# Designing an antibody against a tRNA-binding domain

The antibody Fv studied here covers a surface of loops and strands, with charged and hydrophobic side chains, on the tRNA-binding domain of the *Pseudomonas aeruginosa* phenylalanine–tRNA ligase beta subunit. All structures and binding effects are computed predictions, not measurements.

Target sequence: AGAFSGVVVGEVLSTEQHPDADKLRVCQVSNGSETFQVVCGAPNVRAGLKIPFAMIGAELPDDFKIKKAKLRGVESFGMLCSAKELQISEENAGLLELPADAPVGQDVR

Starting design: VH: QVQLVQSGAEVKKPGSSVKVSCKASGYIFTFYDISWVRQAPGQGLEWIGGIDPKNDKTNYNAKFQGRVTITVDKSTTTAYMELSSLRSEDTAVYFCARENHRGYRFGMDVWGQGTTVTVSS VL: DIQMTQSPSSLSASVGDRVTITCKASQSIDEDLAWYQQKPGKAPKFLIYAAENLESGVPDRFSGSGSGTDFTLTISSLQPEDFATYFCQQVASYPLTFGQGTKLEIK

Co-folded model of the target and the binder:
């Protein structure tokens, strides 16, 4: 299993359809103190969901550093993660859904 | 394991059609798009088009628009590509591939084994 | 349509060499670039995503860099299994387009 850092409990506040890609949603994600625009291609993303939020500067397994990106022309300031992407398990059908009472902003480790 | 398995090789005459199948397994079929890519002998890769299995939305390379139809059957988790009005220039290996849109991992992460289509008189 | 131009189209090198392959987009694609490795008679293998990130299982002698229009793939010390054809692909907009390929041959 890989180590990761810079991943907190996030809350998806809203989603809307990406203008140029059917599989993508443009999301507003809270880390408890700020709100970030995040482009997400996972099928289960929805408002109210608690998920692992890899913020800018996060280090994911396999030397993957999270940077600002422009995904199909829309800026993204982080990544919402599946269990496989964090190497917690092989589950990758969608984002890792955290409990509804997960404390937004807390390091998910 | 995630797998795309294609139908077997085809020999066709000019003017006819070919329909290649691509059976997907090991993942939730509607969560990923399927693309079709061809490679003529000794040549590079050429994107033909793709389909979103959830809503049947297609995108075609304009070069093939009017001659290609891409479809899916969700009940058998199978994608199809039909190319009509075949010419000798259509001789190629035809690949299906799964498009990943998860995270920053955009790309064709799983490929079928390829289907050789030979168009000759 | 976004055209992708690779150079060189072919390259001869020896085991242990450092090799650089370039890919140029006709307009900015930001970091929306993938690299693939293809061996004869096989389907392409996904190698690098988002210009610089290795797909799982890819050896760390491979690296990618670039943003906008100019991209490189580097193999720091060639191994016998690295002799293959390499393709870049823009994934920014439809139609998806590939570079013409770079054939890497043993010297």
């Amino acid at each position: 299993a890989g180590a990761f850092s810079g991943v907190v409990v996030g809350e998806v506040l809203s989603t809307e359809q990406h203008p140029d890609a059917d599989k993508l949603r443009v999301c507003q994600v809270s880390n408890g103190s700020e709100t970030f625009q995040v482009v997400c291609g996972a099928p289960n993303v929805r408002a109210g969901l608690k998920i692992p939020f890899a913020m800018i500067g996060a280090e994911l397994p396999d030397d993957f550093k999270i940077k600002k990106a422009k995904l199909r022309g829309v800026e993204s300031f982080g990544m919402l993660c599946s269990a496989k992407e964090l190497q917690i398990s092989e589950e990758n059908a969608g984002l890792l859904e955290l409990p509804a009472d997960a404390p937004v902003g807390q390091d998910v480790r | 394991q995630v797998q795309l398995v294609q139908s077997g090789a085809e020999v066709k005459k000019p003017g006819s059609s070919v329909k290649v199948s691509c059976k997907a397994s090991g993942y939730i079929f509607t969560f990923y798009d399927i693309s079709w890519v061809r490679q003529a002998p000794g040549q590079g890769l050429e994107w033909i088009g793709g389909i979103d299995p959830k809503n049947d939305k297609t995108n075609y390379n304009a070069k093939f628009q009017g001659r290609v139809t891409i479809t899916v059957d969700k009940s058998t988790t199978t994608a199809y590509m039909e190319l009509s009005s075949l010419r000798s220039e259509d001789t190629a290996v035809y690949f299906c591939a799964r498009e990943n849109h998860r995270g920053y991992r955009f790309g064709m992460d799983v490929w079928g084994q390829g289907t050789t289509v030979t168009v000759s008189s | 349509d976004i055209q992708m131009t690779q150079s060189p189209s072919s390259l001869s090198a020896s085991v242990g060499d450092r090799v650089t392959i370039t890919c140029k987009a006709s307009q900015s694609i930001d970091e929306d670039l993938a690299w693939y490795q293809q061996k004869p008679g096989k389907a392409p293998k996904f190698l690098i995503y988002a210009a610089e990130n290795l797909e799982s299982g890819v050896p760390d002698r491979f690296s990618g860099s670039g943003s906008g229009t100019d991209f490189t793939l580097t193999i720091s010390s060639l191994q016998p299994e690295d002799f293959a054809t390499y393709f870049c692909q823009q994934v920014a907009s439809y139609p998806l387009t590939f570079g013409q390929g770079t054939k890497l041959e043993i010297k």

Binder residues are marked HC (heavy chain) or LC (light chain), and unmarked residues belong to the target. Numbering runs sequentially along each chain.

## 1. LC A92Y and LC Y94D

Q: In CDR-L3, LC A92 and LC Y94 only graze the target's R72. Would LC A92Y with LC Y94D hurt how this binder sticks?

A: No, it should help, actually, and both mutations are kept. LC Y92 rests against R72, while LC D94 forms a salt bridge with it. Added packing and an opposite charge plausibly suit the arginine, though neither mutation can be credited alone.

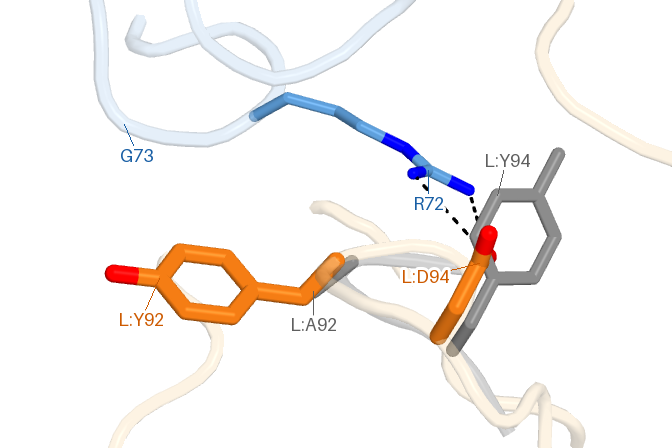
LC A92Y and LC Y94D near R72 and G73, with old side chains gray, new ones orange and target residues blue. Dashes in these pictures mark polar contacts in a single prediction; the description keeps to bonds found in a majority of the models.

## 2. HC D56G and HC N100T

Q: Neither HC D56 in CDR-H2 nor HC N100 in CDR-H3 touches the target consistently. Is binding better after HC D56G and HC N100T, or not?

A: Better, yes, by prediction, and both carry forward. Neither new residue makes a lasting contact. Elsewhere, HC K57 settles against D22 and LC Y49 leaves F64, but the contacts do not clearly explain the gain.

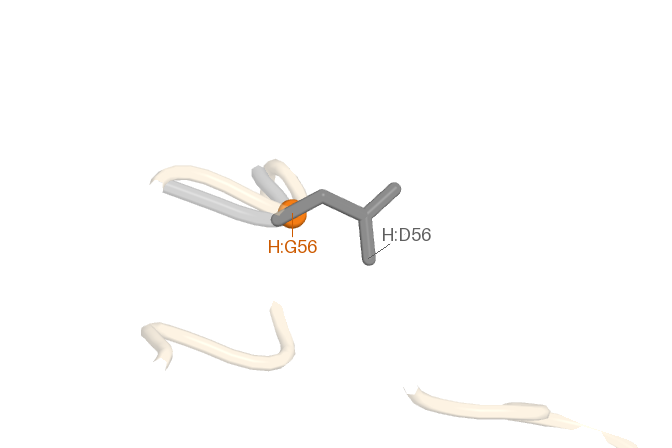
HC D56G, with no target residue close enough to draw.

## 3. HC R102L and LC E52D

Q: HC R102 in CDR-H3 lies against A42 and hydrogen-bonds to the target backbone at N92 and A93. LC E52 in CDR-L2 forms a salt bridge with K67. Is the candidate with HC R102L and LC E52D a poorer binder than the best design so far?

A: Yes, a far poorer predicted binder, so it is dropped. LC D52 keeps the salt bridge, and HC L102 still touches A42. Leucine's side chain cannot donate hydrogen bonds, which probably accounts for part of the loss.

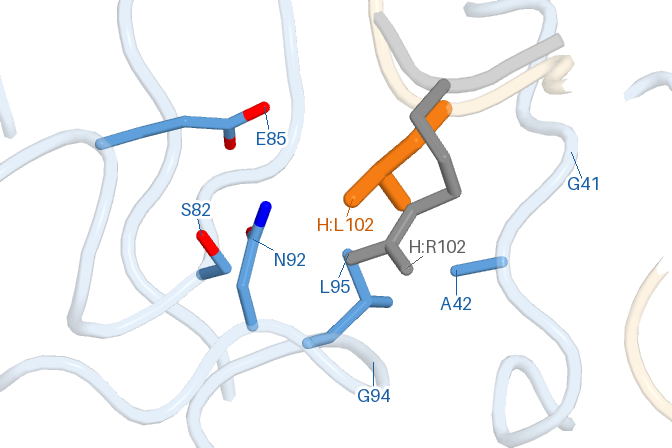
HC R102L among target residues including A42, N92 and G94.

## 4. HC D52T and HC R102W

Q: HC D52 in CDR-H2 forms a salt bridge with K23, close to the like-charged D22. HC R102 meets A42 and the N92–A93 backbone. Would HC D52T with HC R102W hurt binding?

A: Yes, it's predicted to hurt greatly, and neither is kept. HC T52 has no stable contact. HC W102 spreads over A42, P43 and N92 through G94, hydrogen-bonding to E85 and N92. That broad coverage may not replace the original polar contacts, but the mutations' effects cannot be separated.

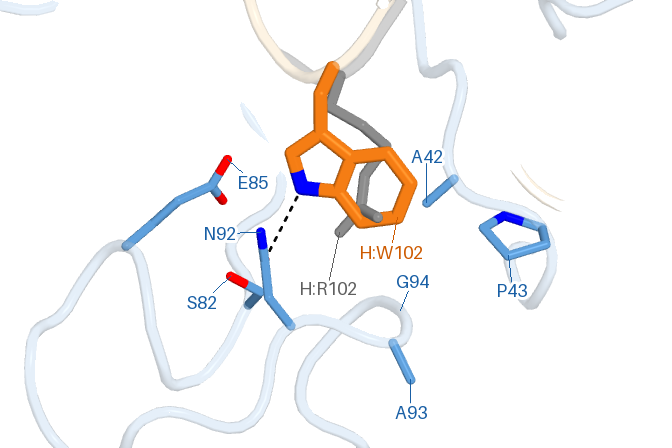
HC R102W among target residues including A42, P43, E85 and N92.

## 5. LC D32N

Q: LC D32 in CDR-L1 hydrogen-bonds to the backbone of R72. Is binding better after LC D32N, or not?

A: Better, yes, as modelled, and this becomes the best design so far. LC N32 bonds to the K70 backbone instead. HC E99 also gains a salt bridge with R72, and HC N55 a hydrogen bond to D22. Unlike aspartate, asparagine can donate a hydrogen bond to a backbone carbonyl, which may suit this strand.

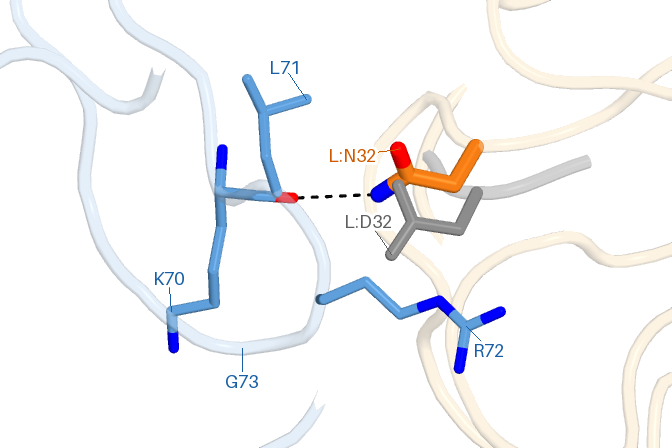
LC D32N beside K70, L71, R72 and G73.

## 6. HC D52N and LC N53E

Q: HC D52 pairs with K23 and now touches D22, while LC N53 in CDR-L2 leans on F64. Is the candidate with HC D52N and LC N53E a poorer binder than the best design so far?

A: Yes, it is expected to be poorer and is set aside. HC N52 hydrogen-bonds to D22 and K23, and LC E53 stays against F64. Losing the salt bridge to K23, or placing a charge beside a hydrophobic ring, could be responsible.

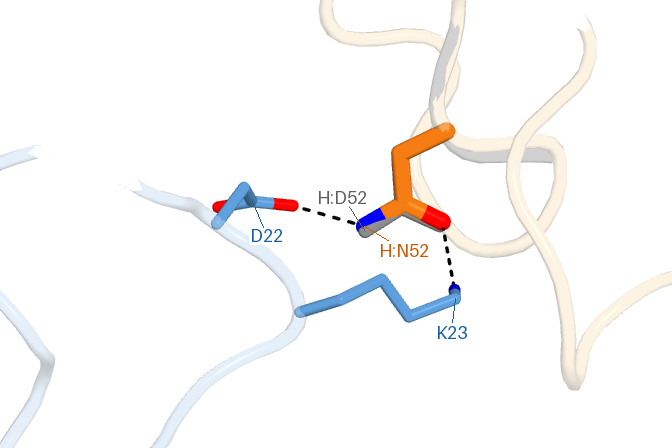
HC D52N beside D22 and K23.

## 7. HC K57H and LC E31Q

Q: HC K57 in CDR-H2 forms a salt bridge with D22, as LC E31 in CDR-L1 does with K67. Would HC K57H with LC E31Q hurt binding?

A: No, the prediction shows no real effect, and the pair is not adopted. Each new residue hydrogen-bonds to the same partner as before. Neutral polar contacts may be enough at these positions.

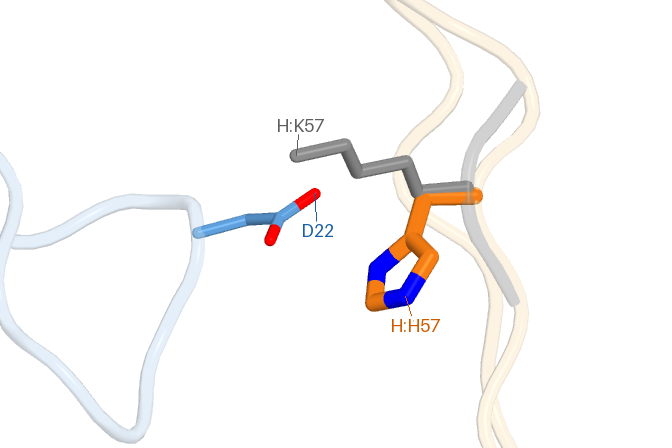
HC K57H beside D22.

## 8. HC E99N

Q: HC E99 in CDR-H3 makes a salt bridge with R72. Is binding better after HC E99N, or not?

A: Not better; predicted binding is about unchanged, so the glutamate stays. HC N99 loses steady contact with the target, while HC F106 comes against R72. The bridge may be dispensable because LC D94 also pairs with that arginine.

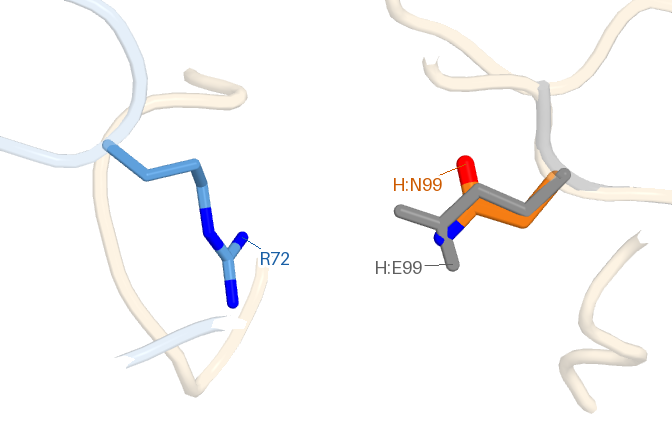
HC E99N near R72.

## 9. LC D30T and LC E31W

Q: In CDR-L1, LC D30 lies along K70 and hydrogen-bonds to its backbone, while LC E31 pairs with K67. Is the candidate with LC D30T and LC E31W a poorer binder than the best design so far?

A: Yes, a poorer binder by prediction, and it is dropped. LC T30 only brushes K70, and LC W31 covers K67, A69 and L71. Removing both acids beside these lysines probably costs more than the tryptophan returns.

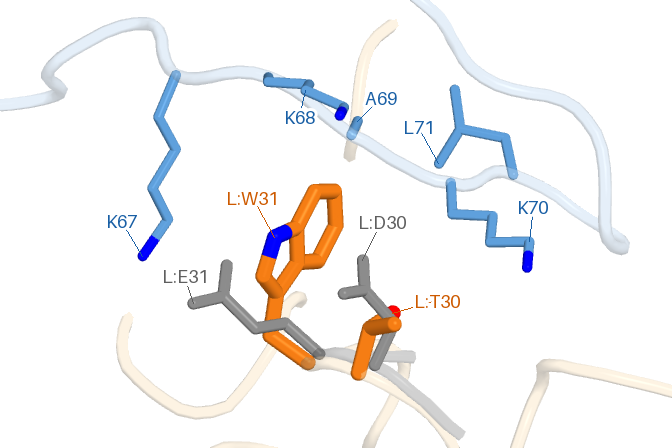
LC D30T and LC E31W beside target residues K67 through L71.

## 10. HC D52H

Q: HC D52 touches D22 and pairs with K23. Would HC D52H hurt how this binder sticks?

A: Yes, it's predicted to hurt, so the aspartate stays. HC H52 contacts D22 and K23 without a salt bridge. HC D33 also loses its bridge to K23, and HC N55 its hydrogen bond to D22. Histidine may disturb this polar network without offering enough in return.

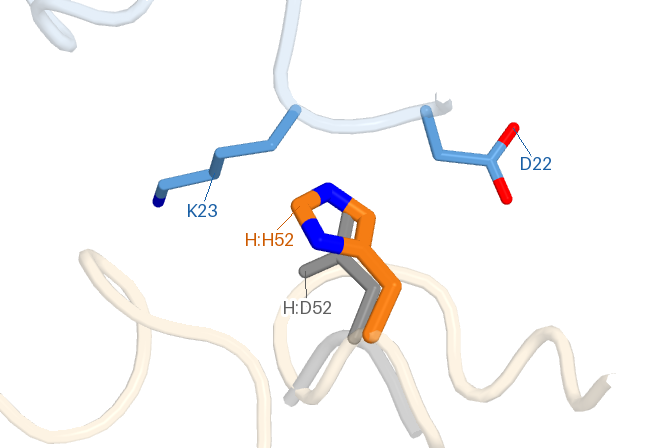
HC D52H beside D22 and K23.

## 11. HC H101W and LC D30H

Q: HC H101 in CDR-H3 rests on L24, and LC D30 bonds to the K70 backbone. Is binding better after HC H101W and LC D30H, or not?

A: It is computed to be worse, and neither is kept. HC W101 reaches K23, L24 and R72, while LC H30 touches K70 without the hydrogen bond. Salt bridges from HC K57, HC E99 and LC E31 disappear. Either the added bulk or the missing acid might unsettle the interface.

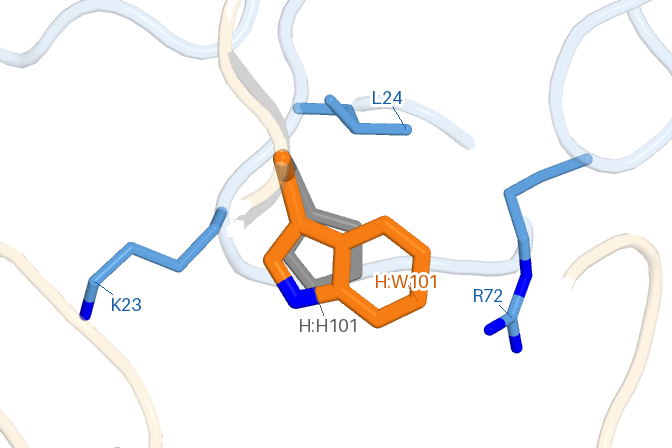
HC H101W beside K23, L24 and R72.

## 12. HC D52Y

Q: HC D52 still sits against D22, paired with K23. Is the HC D52Y candidate a poorer binder than the best design so far?

A: No, a roughly equivalent predicted binder, though it is not adopted. Like histidine, tyrosine touches D22 and K23, and the bridges to K23 from this position and HC D33 vanish. Those bridges therefore seem replaceable. The larger ring may compensate better, but the contacts do not settle why the outcomes differ.

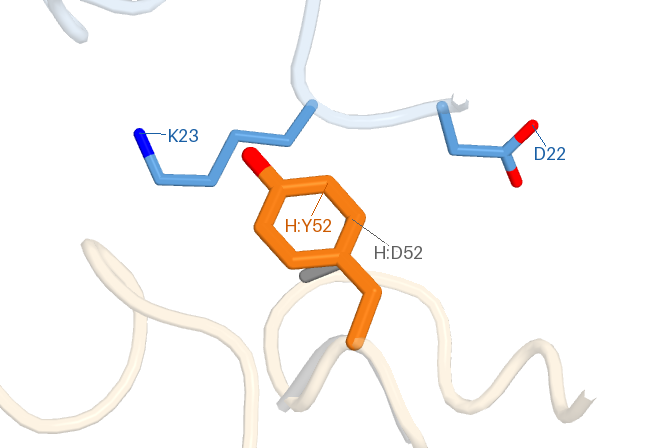
HC D52Y beside D22 and K23.

## 13. HC R102L

Q: HC R102 touches A42 and bonds to the N92–A93 backbone. Would HC R102L alone hurt binding?

A: Yes, it's expected to hurt, so the arginine stays. HC L102 contacts A42 and N92 without hydrogen bonds, suggesting that those bonds matter. The drop is smaller than in candidate 3, but that candidate also lacks LC D32N, so the difference cannot be pinned on LC E52D.

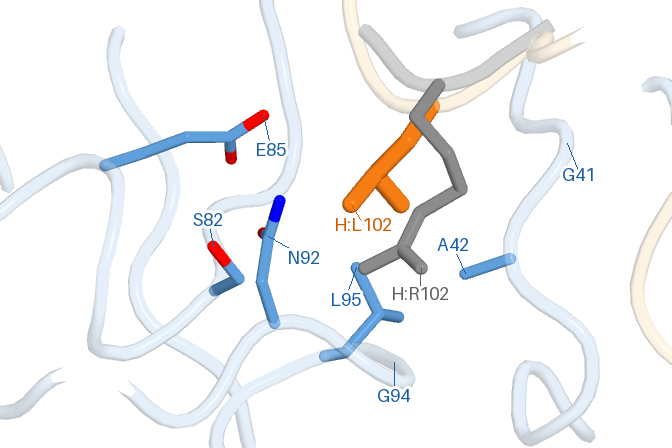
HC R102L among target residues including A42, N92 and G94.

## 14. HC F106L

Q: HC F106 in CDR-H3 nestles against L24 and L71. Is binding better after HC F106L, or not?

A: Not better; it is predicted to be worse, and the phenylalanine stays. HC L106 touches R72 instead of the target's leucines. The smaller side chain probably cannot span that hydrophobic patch.

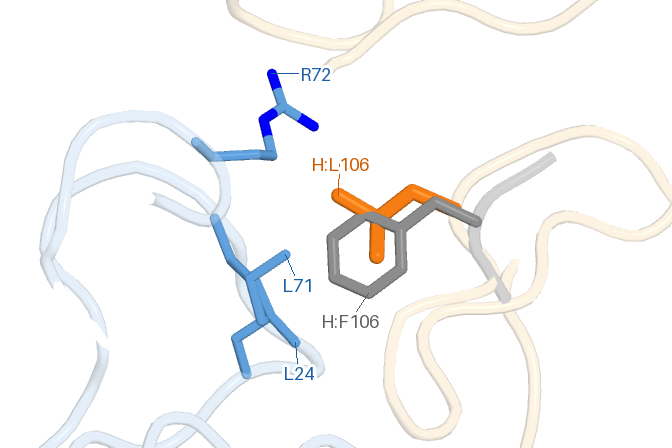
HC F106L beside L24, L71 and R72.

## What this target wants from a binder

The best design overall is candidate 5, carrying HC D56G, HC N100T, LC D32N, LC A92Y and LC Y94D. It is predicted to bind far better than the start, with a confidently modelled interface.

Final design: VH: QVQLVQSGAEVKKPGSSVKVSCKASGYIFTFYDISWVRQAPGQGLEWIGGIDPKNGKTNYNAKFQGRVTITVDKSTTTAYMELSSLRSEDTAVYFCARETHRGYRFGMDVWGQGTTVTVSS VL: DIQMTQSPSSLSASVGDRVTITCKASQSIDENLAWYQQKPGKAPKFLIYAAENLESGVPDRFSGSGSGTDFTLTISSLQPEDFATYFCQQVYSDPLTFGQGTKLEIK

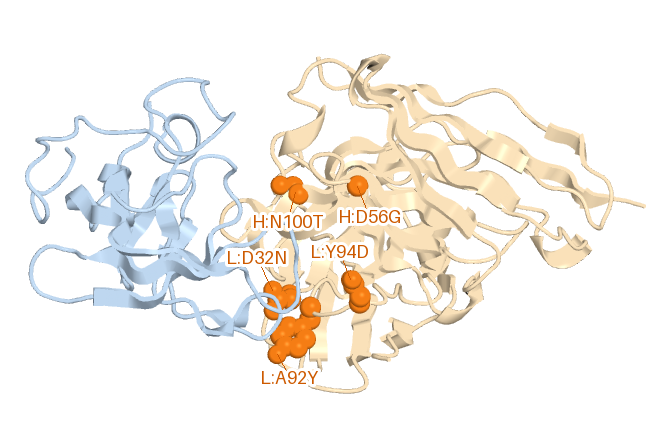
The final complex, with the target pale blue, the binder pale orange and mutated side chains as orange spheres.

In CDR-H3, the predictions favor arginine at HC 102 to bond with the target backbone, and phenylalanine at HC 106 to cover L24 and L71. HC Y104 lies across F64, I66, A69 and M79, although no candidate tests it.

Along the basic stretch from K67 to R72, they favor a largely acidic light chain surface, including LC D30 and LC D94, but a neutral amide at LC 32. Support for those acids comes only from paired mutations, as it does for HC G56, HC T100 and LC Y92, which ends up against K70 and G73.

Beside D22 and K23, HC 52 accepts aspartate or tyrosine, while histidine fares worse. Charge looks optional at HC 99, and at HC 57 and LC 31 when hydrogen bonds remain. The predictions argue against leucine at HC 102 or HC 106, and against adding bulk merely to gain contacts: every candidate with a new tryptophan fares worse, though each also carries a second mutation.